The target is a bacterial sulfurtransferase.

Target sequence: MTDHPLDTKGLQCPLPVLRARKAIRAIAIGETLTVEATDPGARKDFPAFCEATGNRLLSVGEQDGILRFVIERTA

Starting minibinder sequence: SAAARAHDRAVAAEFLESGDLLGEVELLGRMALKSDVPRSFLAVLIEASAALPRSSGERREAARRIRDHNGRLPERHRDDRRELGRRIEAVLR

Computed backbone of the complex, before any changes:
């Protein structure tokens, strides 16, 4: 299993999602993208992003104000 | 606000460098329909389309699609729908 980190800390909506879209298109189906974000809007945006793009949200976490989303490319 | 417009223009510049404005319109338009803050998604799309030449078919097509998504915003966002609608029409003509 190959994981790809993506740092979007400090970026505001919609930049984290736009960066994730570019990044997930560059990885293979079955690989994961782990996104770090600080924009509170990311909590709703990344589930919506996964639904809209047909990719799977594997986990959501938060530590010290940093949100972490693990997304599997399935489409 | 001037700060909000500056942010939207900076994001719009990134869209234009990607070369896939219509793809971004479809993604962010769909996300706006599920968002508590649809303006955050639609305003940047409007700015990106407005940065294209008035003669551009891509400008017109993008603005028409943004208009379609904006028109589907739920009633709780009707003030945003009206304001953004005026901006979209300005891009179209």
């Amino acid at each position: 299993m190959t994981d790809h980190p993506l740092d979007t800390k400090g970026l505001q909506c919609p930049l984290p999602v736009l960066r994730a879209r570019k990044a997930i298109r560059a990885i293979a189906i079955g690989e994961t993208l782990t996104v770090e974000a600080t924009d509170p809007g990311a909590r709703k945006d990344f589930p919506a992003f996964c639904e809209a793009t047909g990719n799977r949200l594997l986990s959501v976490g938060e530590q010290d104000g940093i949100l972490r989303f693990v997304i599997e490319r399935t489409a | 606000s001037a700060a909000a417009r500056a942010h939207d223009r900076a994001v719009a510049a990134e869209f234009l460098e990607s070369g896939d404005l219509l793809g971004e319109v479809e993604l962010l338009g769909r996300m706006a329909l599920k968002s508590d803050v649809p303006r955050s998604f639609l305003a940047v799309l409007i700015e990106a389309s407005a940065a294209l030449p008035r003669s551009s078919g891509e400008r017109r097509e993008a603005a028409r699609r943004i208009r379609d998504h904006n028109g589907r915003l739920p009633e709780r966002h009707r003030d945003d729908r009206r304001e953004l609608g005026r901006r979209i029409e300005a891009v179209l003509r």

All structures and binding effects described here are computed predictions, not experimental measurements.

## Design 1

The starting binder, which is the first parent sequence, receives p.Phe15Arg + p.Gly23Asn. Phe15 in helix 1 rests against target Leu18, while Gly23 in helix 2 only grazes target Arg21. The pair is predicted to be neutral and is not retained. Arg15 makes no stable contact, but binder Glu17 gains a salt bridge to target Arg25, which may offset the lost packing.

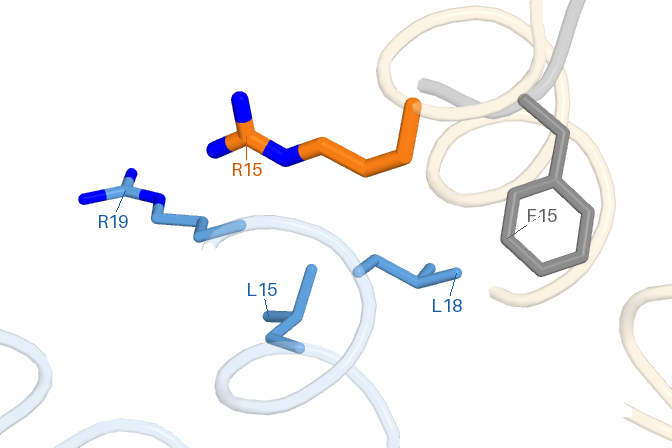
Substitution p.Phe15Arg, with the old side chain in gray, the new one in orange, and target Leu15, Leu18 and Arg19 in blue. The close-ups each come from a single predicted structure, whose polar contacts are dashed; the description keeps to bonds found in a majority of the models.

## Design 2

In helix 3, p.Phe41Ser replaces a ring that contacts target Cys13, Pro14 and Asp45. The change is computed to be unfavorable. Ser41 reaches only Pro14, and new contacts from binder Met31 and Val37 apparently cannot make up for the missing nonpolar bulk.

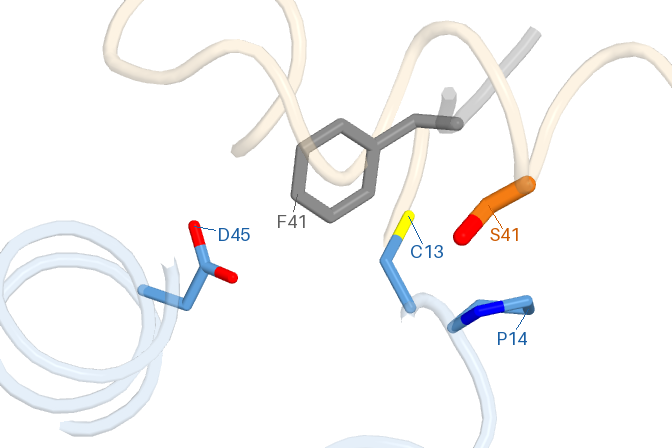
Substitution p.Phe41Ser with target Cys13, Pro14 and Asp45.

## Design 3

In p.His7Gln + p.Leu27His, the original helix 1 histidine touches target Leu15, and the helix 2 leucine lies against target Arg21 and Phe49. The predicted effect is negative. Gln7 has no lasting contact, while His27 hydrogen-bonds to Arg21 and exchanges Phe49 for target Thr53. Lost packing at either position could be responsible.

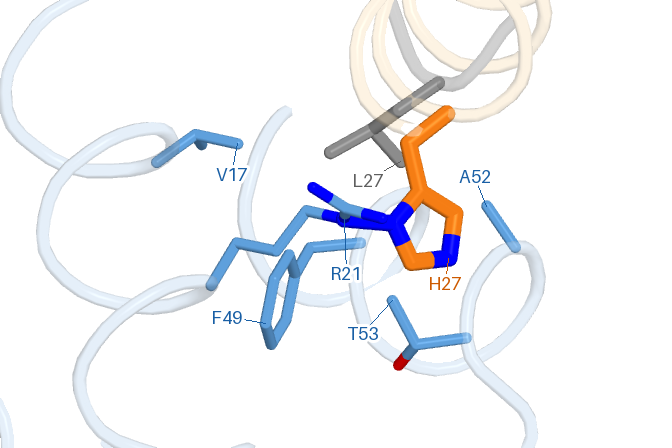
Substitution p.Leu27His with target Val17, Arg21, Phe49, Ala52 and Thr53.

## Design 4

Here p.His7Gln alone replaces the histidine beside target Leu15. It is predicted to be neutral, and the parent sequence stands. The Leu15 contact again disappears, so the penalty in design 3 probably comes from p.Leu27His, whose polar ring may suit target Phe49 less well than leucine does.

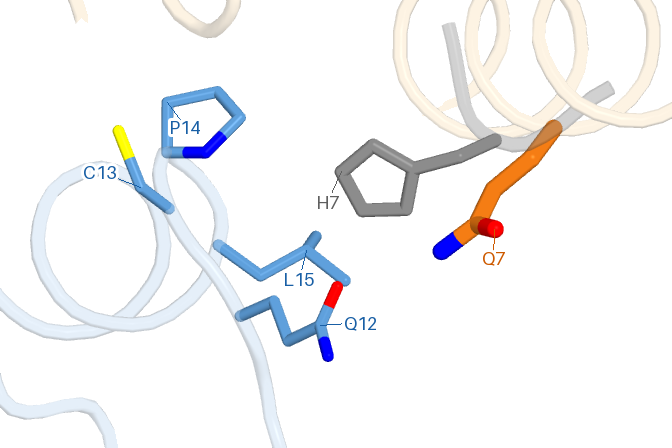
Substitution p.His7Gln with target Gln12, Cys13, Pro14 and Leu15.

## Design 5

The pair p.Phe15Trp + p.Phe41His alters two binder rings, the first on target Leu18 and the second on target Cys13, Pro14 and Asp45. The design is inferior by the score. Trp15 keeps Leu18, whereas His41 hydrogen-bonds to Asp45 and leaves Cys13 and Pro14. Lost nonpolar contact at position 41 would agree with design 2, although neither substitution is isolated.

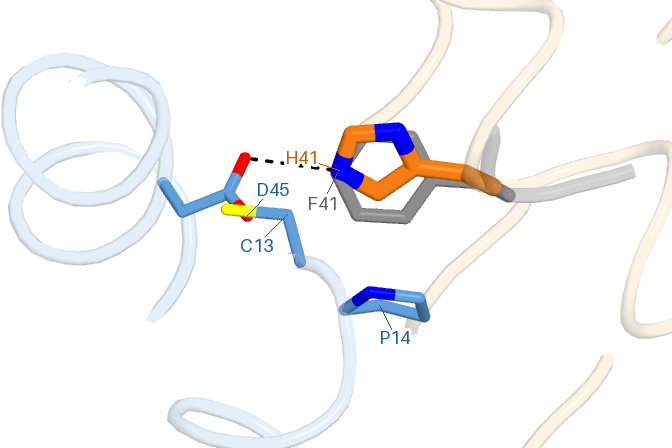
Substitution p.Phe41His with target Cys13, Pro14 and Asp45.

## Design 6

In helix 2, p.Glu24Ile replaces a glutamate that lies along target Arg21 and forms a salt bridge with it. The substitution is computed to be strongly favorable and enters the parent sequence. Ile24 still contacts Arg21 without the charge pair, and binder Phe41 loses touch with target Asp45. A plausible explanation is that the aliphatic stem of Arg21 suits a hydrocarbon neighbor better than a carboxylate, which is costly to strip of water.

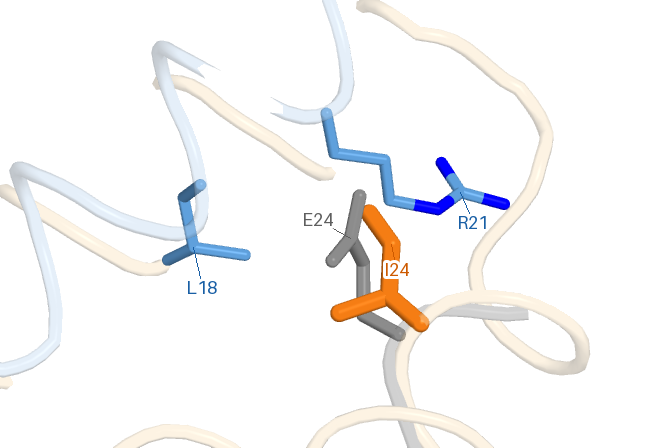
Substitution p.Glu24Ile with target Leu18 and Arg21.

## Design 7

The substitution p.Phe15Tyr adds a hydroxyl to the binder ring that meets target Leu18. It is predicted to be deleterious. Tyr15 retains the same partner, so the contacts do not explain the result.

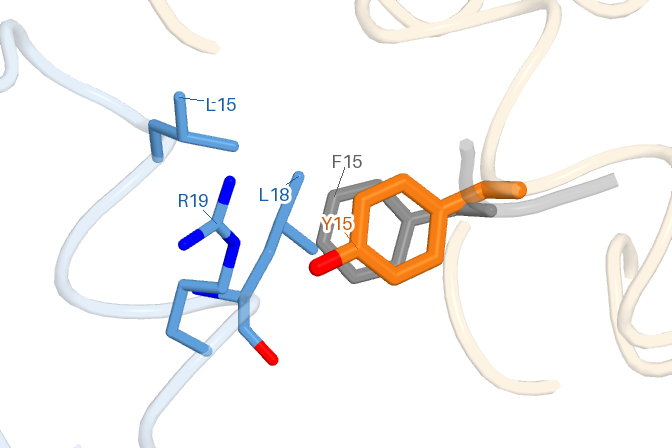
Substitution p.Phe15Tyr with target Leu15, Leu18 and Arg19.

## Design 8

With p.Phe41Leu, an aliphatic side chain replaces the ring covering target Cys13 and Pro14. The predicted effect is strongly negative. Leu41 touches target Pro14 and Leu18 but not Cys13. Binder Leu28 also loses Pro14, and binder Asp36 loses its salt bridge to target Lys44. Hydrophobicity alone seems insufficient here, and the size and flat shape of phenylalanine probably matter.

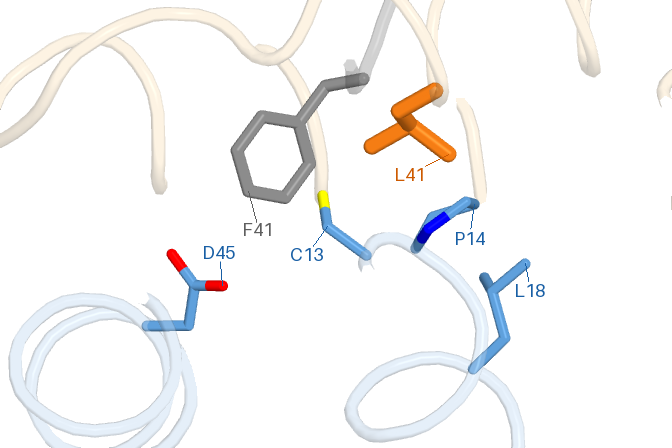
Substitution p.Phe41Leu with target Cys13, Pro14, Leu18 and Asp45.

## Design 9

The combination p.Ser40Met + p.His77Leu changes a helix 3 serine adjoining target Cys13 and a loop histidine with no stable target contact. It is computed to be neutral and is set aside. Met40 still touches only Cys13 and Leu77 finds no target partner, so the added nonpolar surface appears to go largely unused.

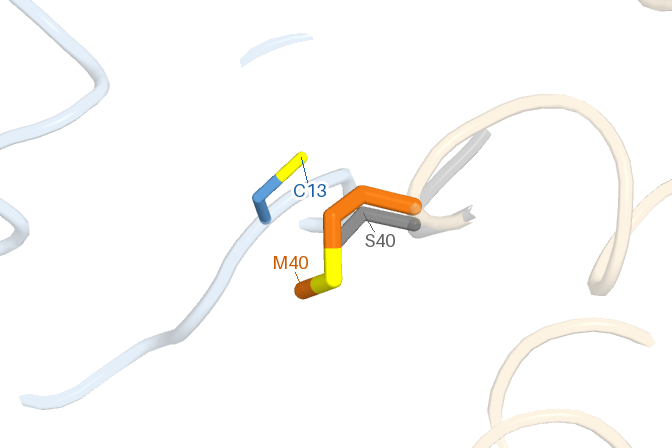
Substitution p.Ser40Met with target Cys13.

## Design 10

In helix 3, p.Val44Phe enlarges a residue that sits against target Pro14. The design is about level with the parent sequence by the score and is not adopted. Phe44 reaches target Leu18 as well as Pro14, while binder Glu14 loses its packing against target Arg19. Extra bulk here seems to bring no net gain.

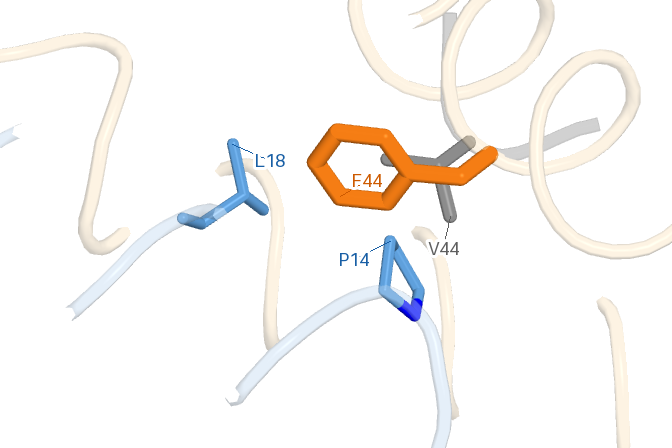
Substitution p.Val44Phe with target Pro14 and Leu18.

## Design 11

The same valine beside target Pro14 undergoes p.Val44Pro. This is predicted to be beneficial and is carried forward. Pro44 makes no persistent target contact in this design, but binder His7 gains contact with target Gln12 and a hydrogen bond to the target Cys13 backbone. Binder Glu14 shifts its packing from target Arg19 to target Leu18, which binder Leu28 releases. Because proline constrains the backbone, the benefit may come indirectly from a change in how the helices sit.

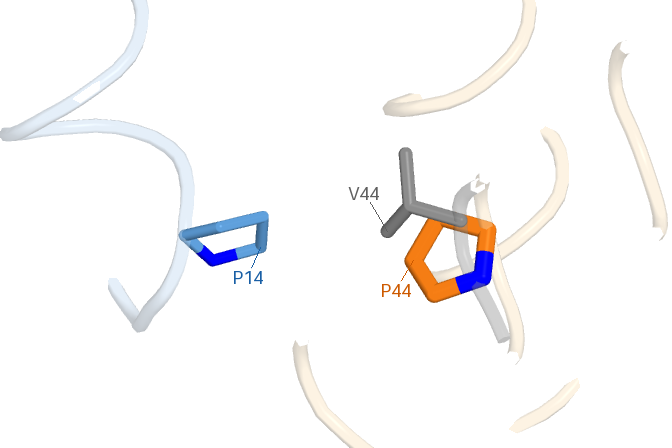
Substitution p.Val44Pro with target Pro14.

## Design 12

In helix 1, p.Glu14Trp replaces a glutamate that touches target Leu18 and forms a salt bridge with target Arg19. The result is inferior by the score. Trp14 lies against both residues but cannot pair with the charge, and binder Leu28 gains contact with Leu18 as binder Ile24 loses it. The salt bridge is probably worth more than the added ring.

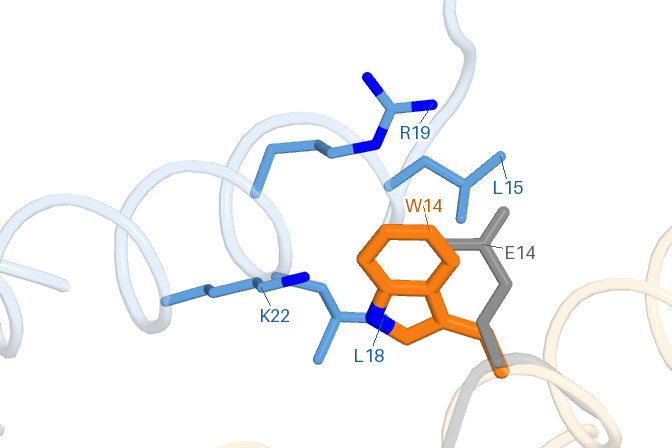
Substitution p.Glu14Trp with target Leu15, Leu18, Arg19 and Lys22.

## Design 13

Both substitutions in p.Gly23Ser + p.Met31Phe fall in helix 2, where Gly23 brushes target Arg21 and Met31 nestles among target Val17, Asp45, Ala48 and Phe49. The pair is computed to be strongly unfavorable. Ser23 remains peripheral and Phe31 keeps the same neighbors, but binder Lys34 loses its salt bridge to target Glu51. A rigid ring may fit this site less well than flexible methionine, though a contribution from Ser23 cannot be excluded.

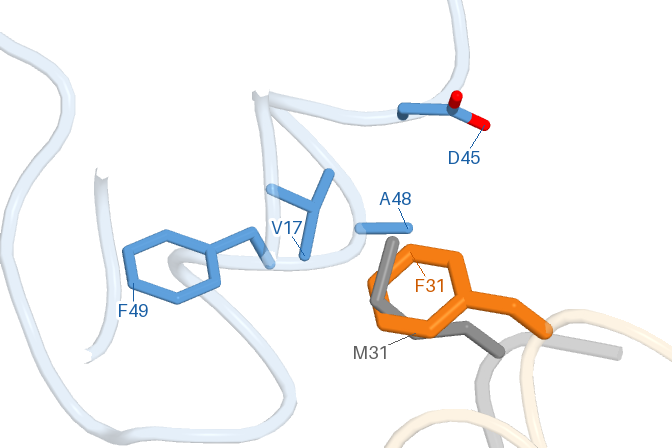
Substitution p.Met31Phe with target Val17, Asp45, Ala48 and Phe49.

## Design 14

The pair p.Gly23Glu + p.Ser40Met changes the glycine at the fringe of target Arg21 and the serine on target Cys13. The predicted effect is neutral, and neither is kept. Glu23 forms salt bridges with target Arg21 and Arg25, and Met40 maintains the Cys13 contact. The new charge pairs may only repay the cost of displacing water.

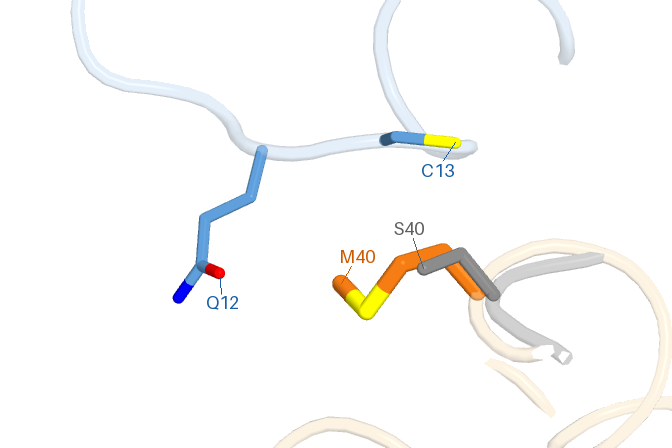
Substitution p.Ser40Met with target Gln12 and Cys13.

## Design 15

In p.Phe15Ile + p.Ser40Pro, the outgoing residues contact target Leu18 and Cys13, respectively. The design is superior by the score and becomes the parent sequence. Ile15 and Pro40 keep those partners, while binder Leu28 regains Leu18 and binder Glu14 moves its packing back to target Arg19. A smaller side chain at position 15 and a stiffer backbone at position 40 may each improve the fit, but their effects cannot be separated.

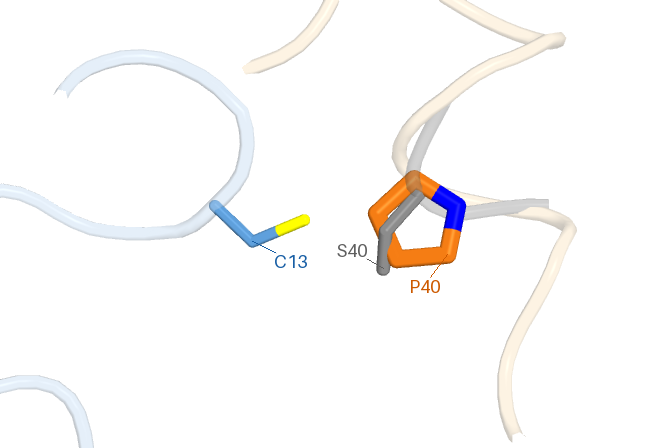
Substitution p.Ser40Pro with target Cys13.

## Design 16

The single substitution p.Met31Tyr replaces the methionine surrounded by target Val17, Asp45, Ala48 and Phe49. It is predicted to be strongly deleterious. Tyr31 hydrogen-bonds to the Phe49 backbone but gives up Asp45, and binder Leu27 no longer reaches Phe49. Together with design 13, this suggests that an aromatic ring here disturbs neighboring helix 2 contacts.

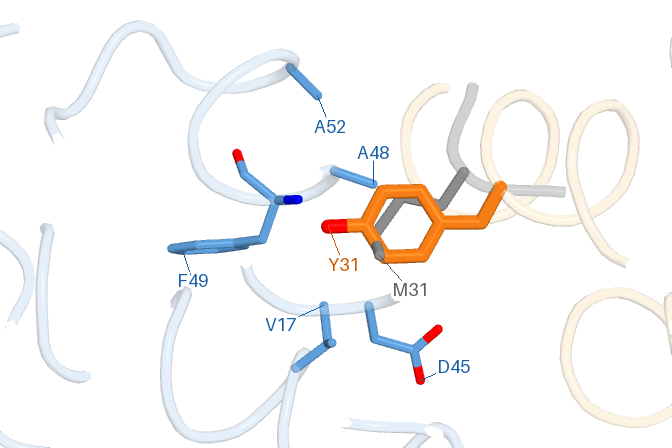
Substitution p.Met31Tyr with target Val17, Asp45, Ala48, Phe49 and Ala52.

## Design 17

With p.His7Tyr, the binder exchanges a histidine that contacts target Gln12 and Leu15 and hydrogen-bonds to the target Cys13 backbone. The change is computed to be neutral and is not retained. Tyr7 preserves these interactions and adds a hydrogen bond to the Gln12 backbone, so either polar ring appears to serve.

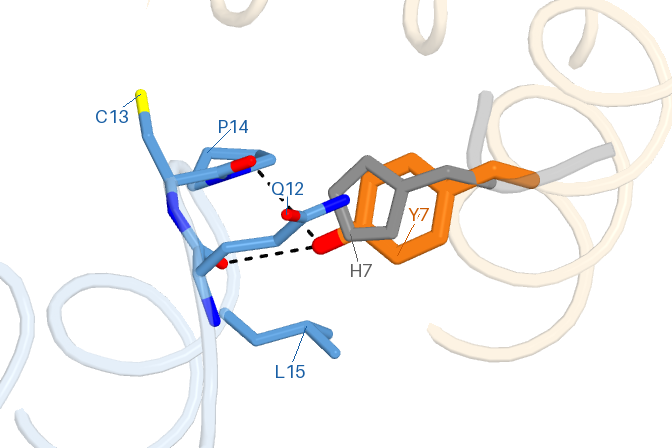
Substitution p.His7Tyr with target Gln12, Cys13, Pro14 and Leu15.

## Final sequence and target preferences

The best design overall is design 15, which carries p.Phe15Ile + p.Glu24Ile + p.Ser40Pro + p.Val44Pro. It is far superior to the starting binder by the score, and its interface is predicted with confidence.

Final sequence: SAAARAHDRAVAAEILESGDLLGIVELLGRMALKSDVPRPFLAPLIEASAALPRSSGERREAARRIRDHNGRLPERHRDDRRELGRRIEAVLR

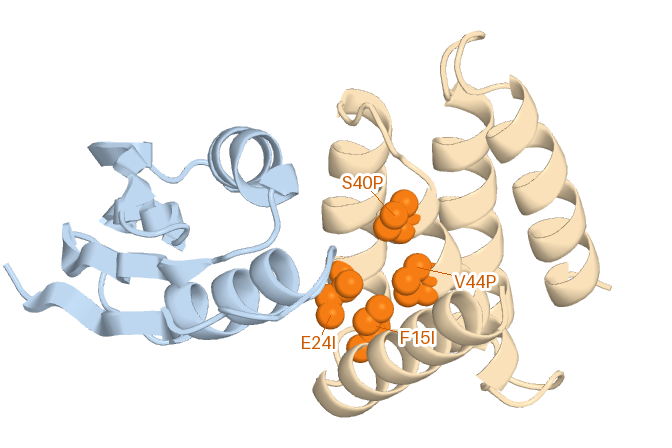
The final complex, with the target in pale blue, the binder in pale orange, and side chains that differ from the start as orange spheres.

The predictions favor a closely fitted nonpolar center. Binder Phe41 covers target Cys13 and Pro14, and flexible binder Met31 fits among target Val17, Asp45, Ala48 and Phe49. Aliphatic residues at binder positions 15, 24, 27 and 28 together cover target Leu18, Arg21 and Phe49, with isoleucine in place of Glu24 giving the largest predicted gain. Proline is favored at binder position 44, where it touches target Pro14 in the final complex, and at position 40 when introduced with Ile15.

Around this center, the favored design pairs binder Glu14 with target Arg19, binder Asp20 with target Arg21 and Arg25, binder Lys34 with target Glu51, and binder Asp36 with target Lys44. On the binder, the predictions disfavor smaller or polar residues at position 41, aromatic rings at 31, tryptophan at 14, tyrosine at 15 and probably histidine at 27. Additional hydrogen bonds or salt bridges do not by themselves ensure better predicted binding, particularly when they come at the expense of nonpolar packing.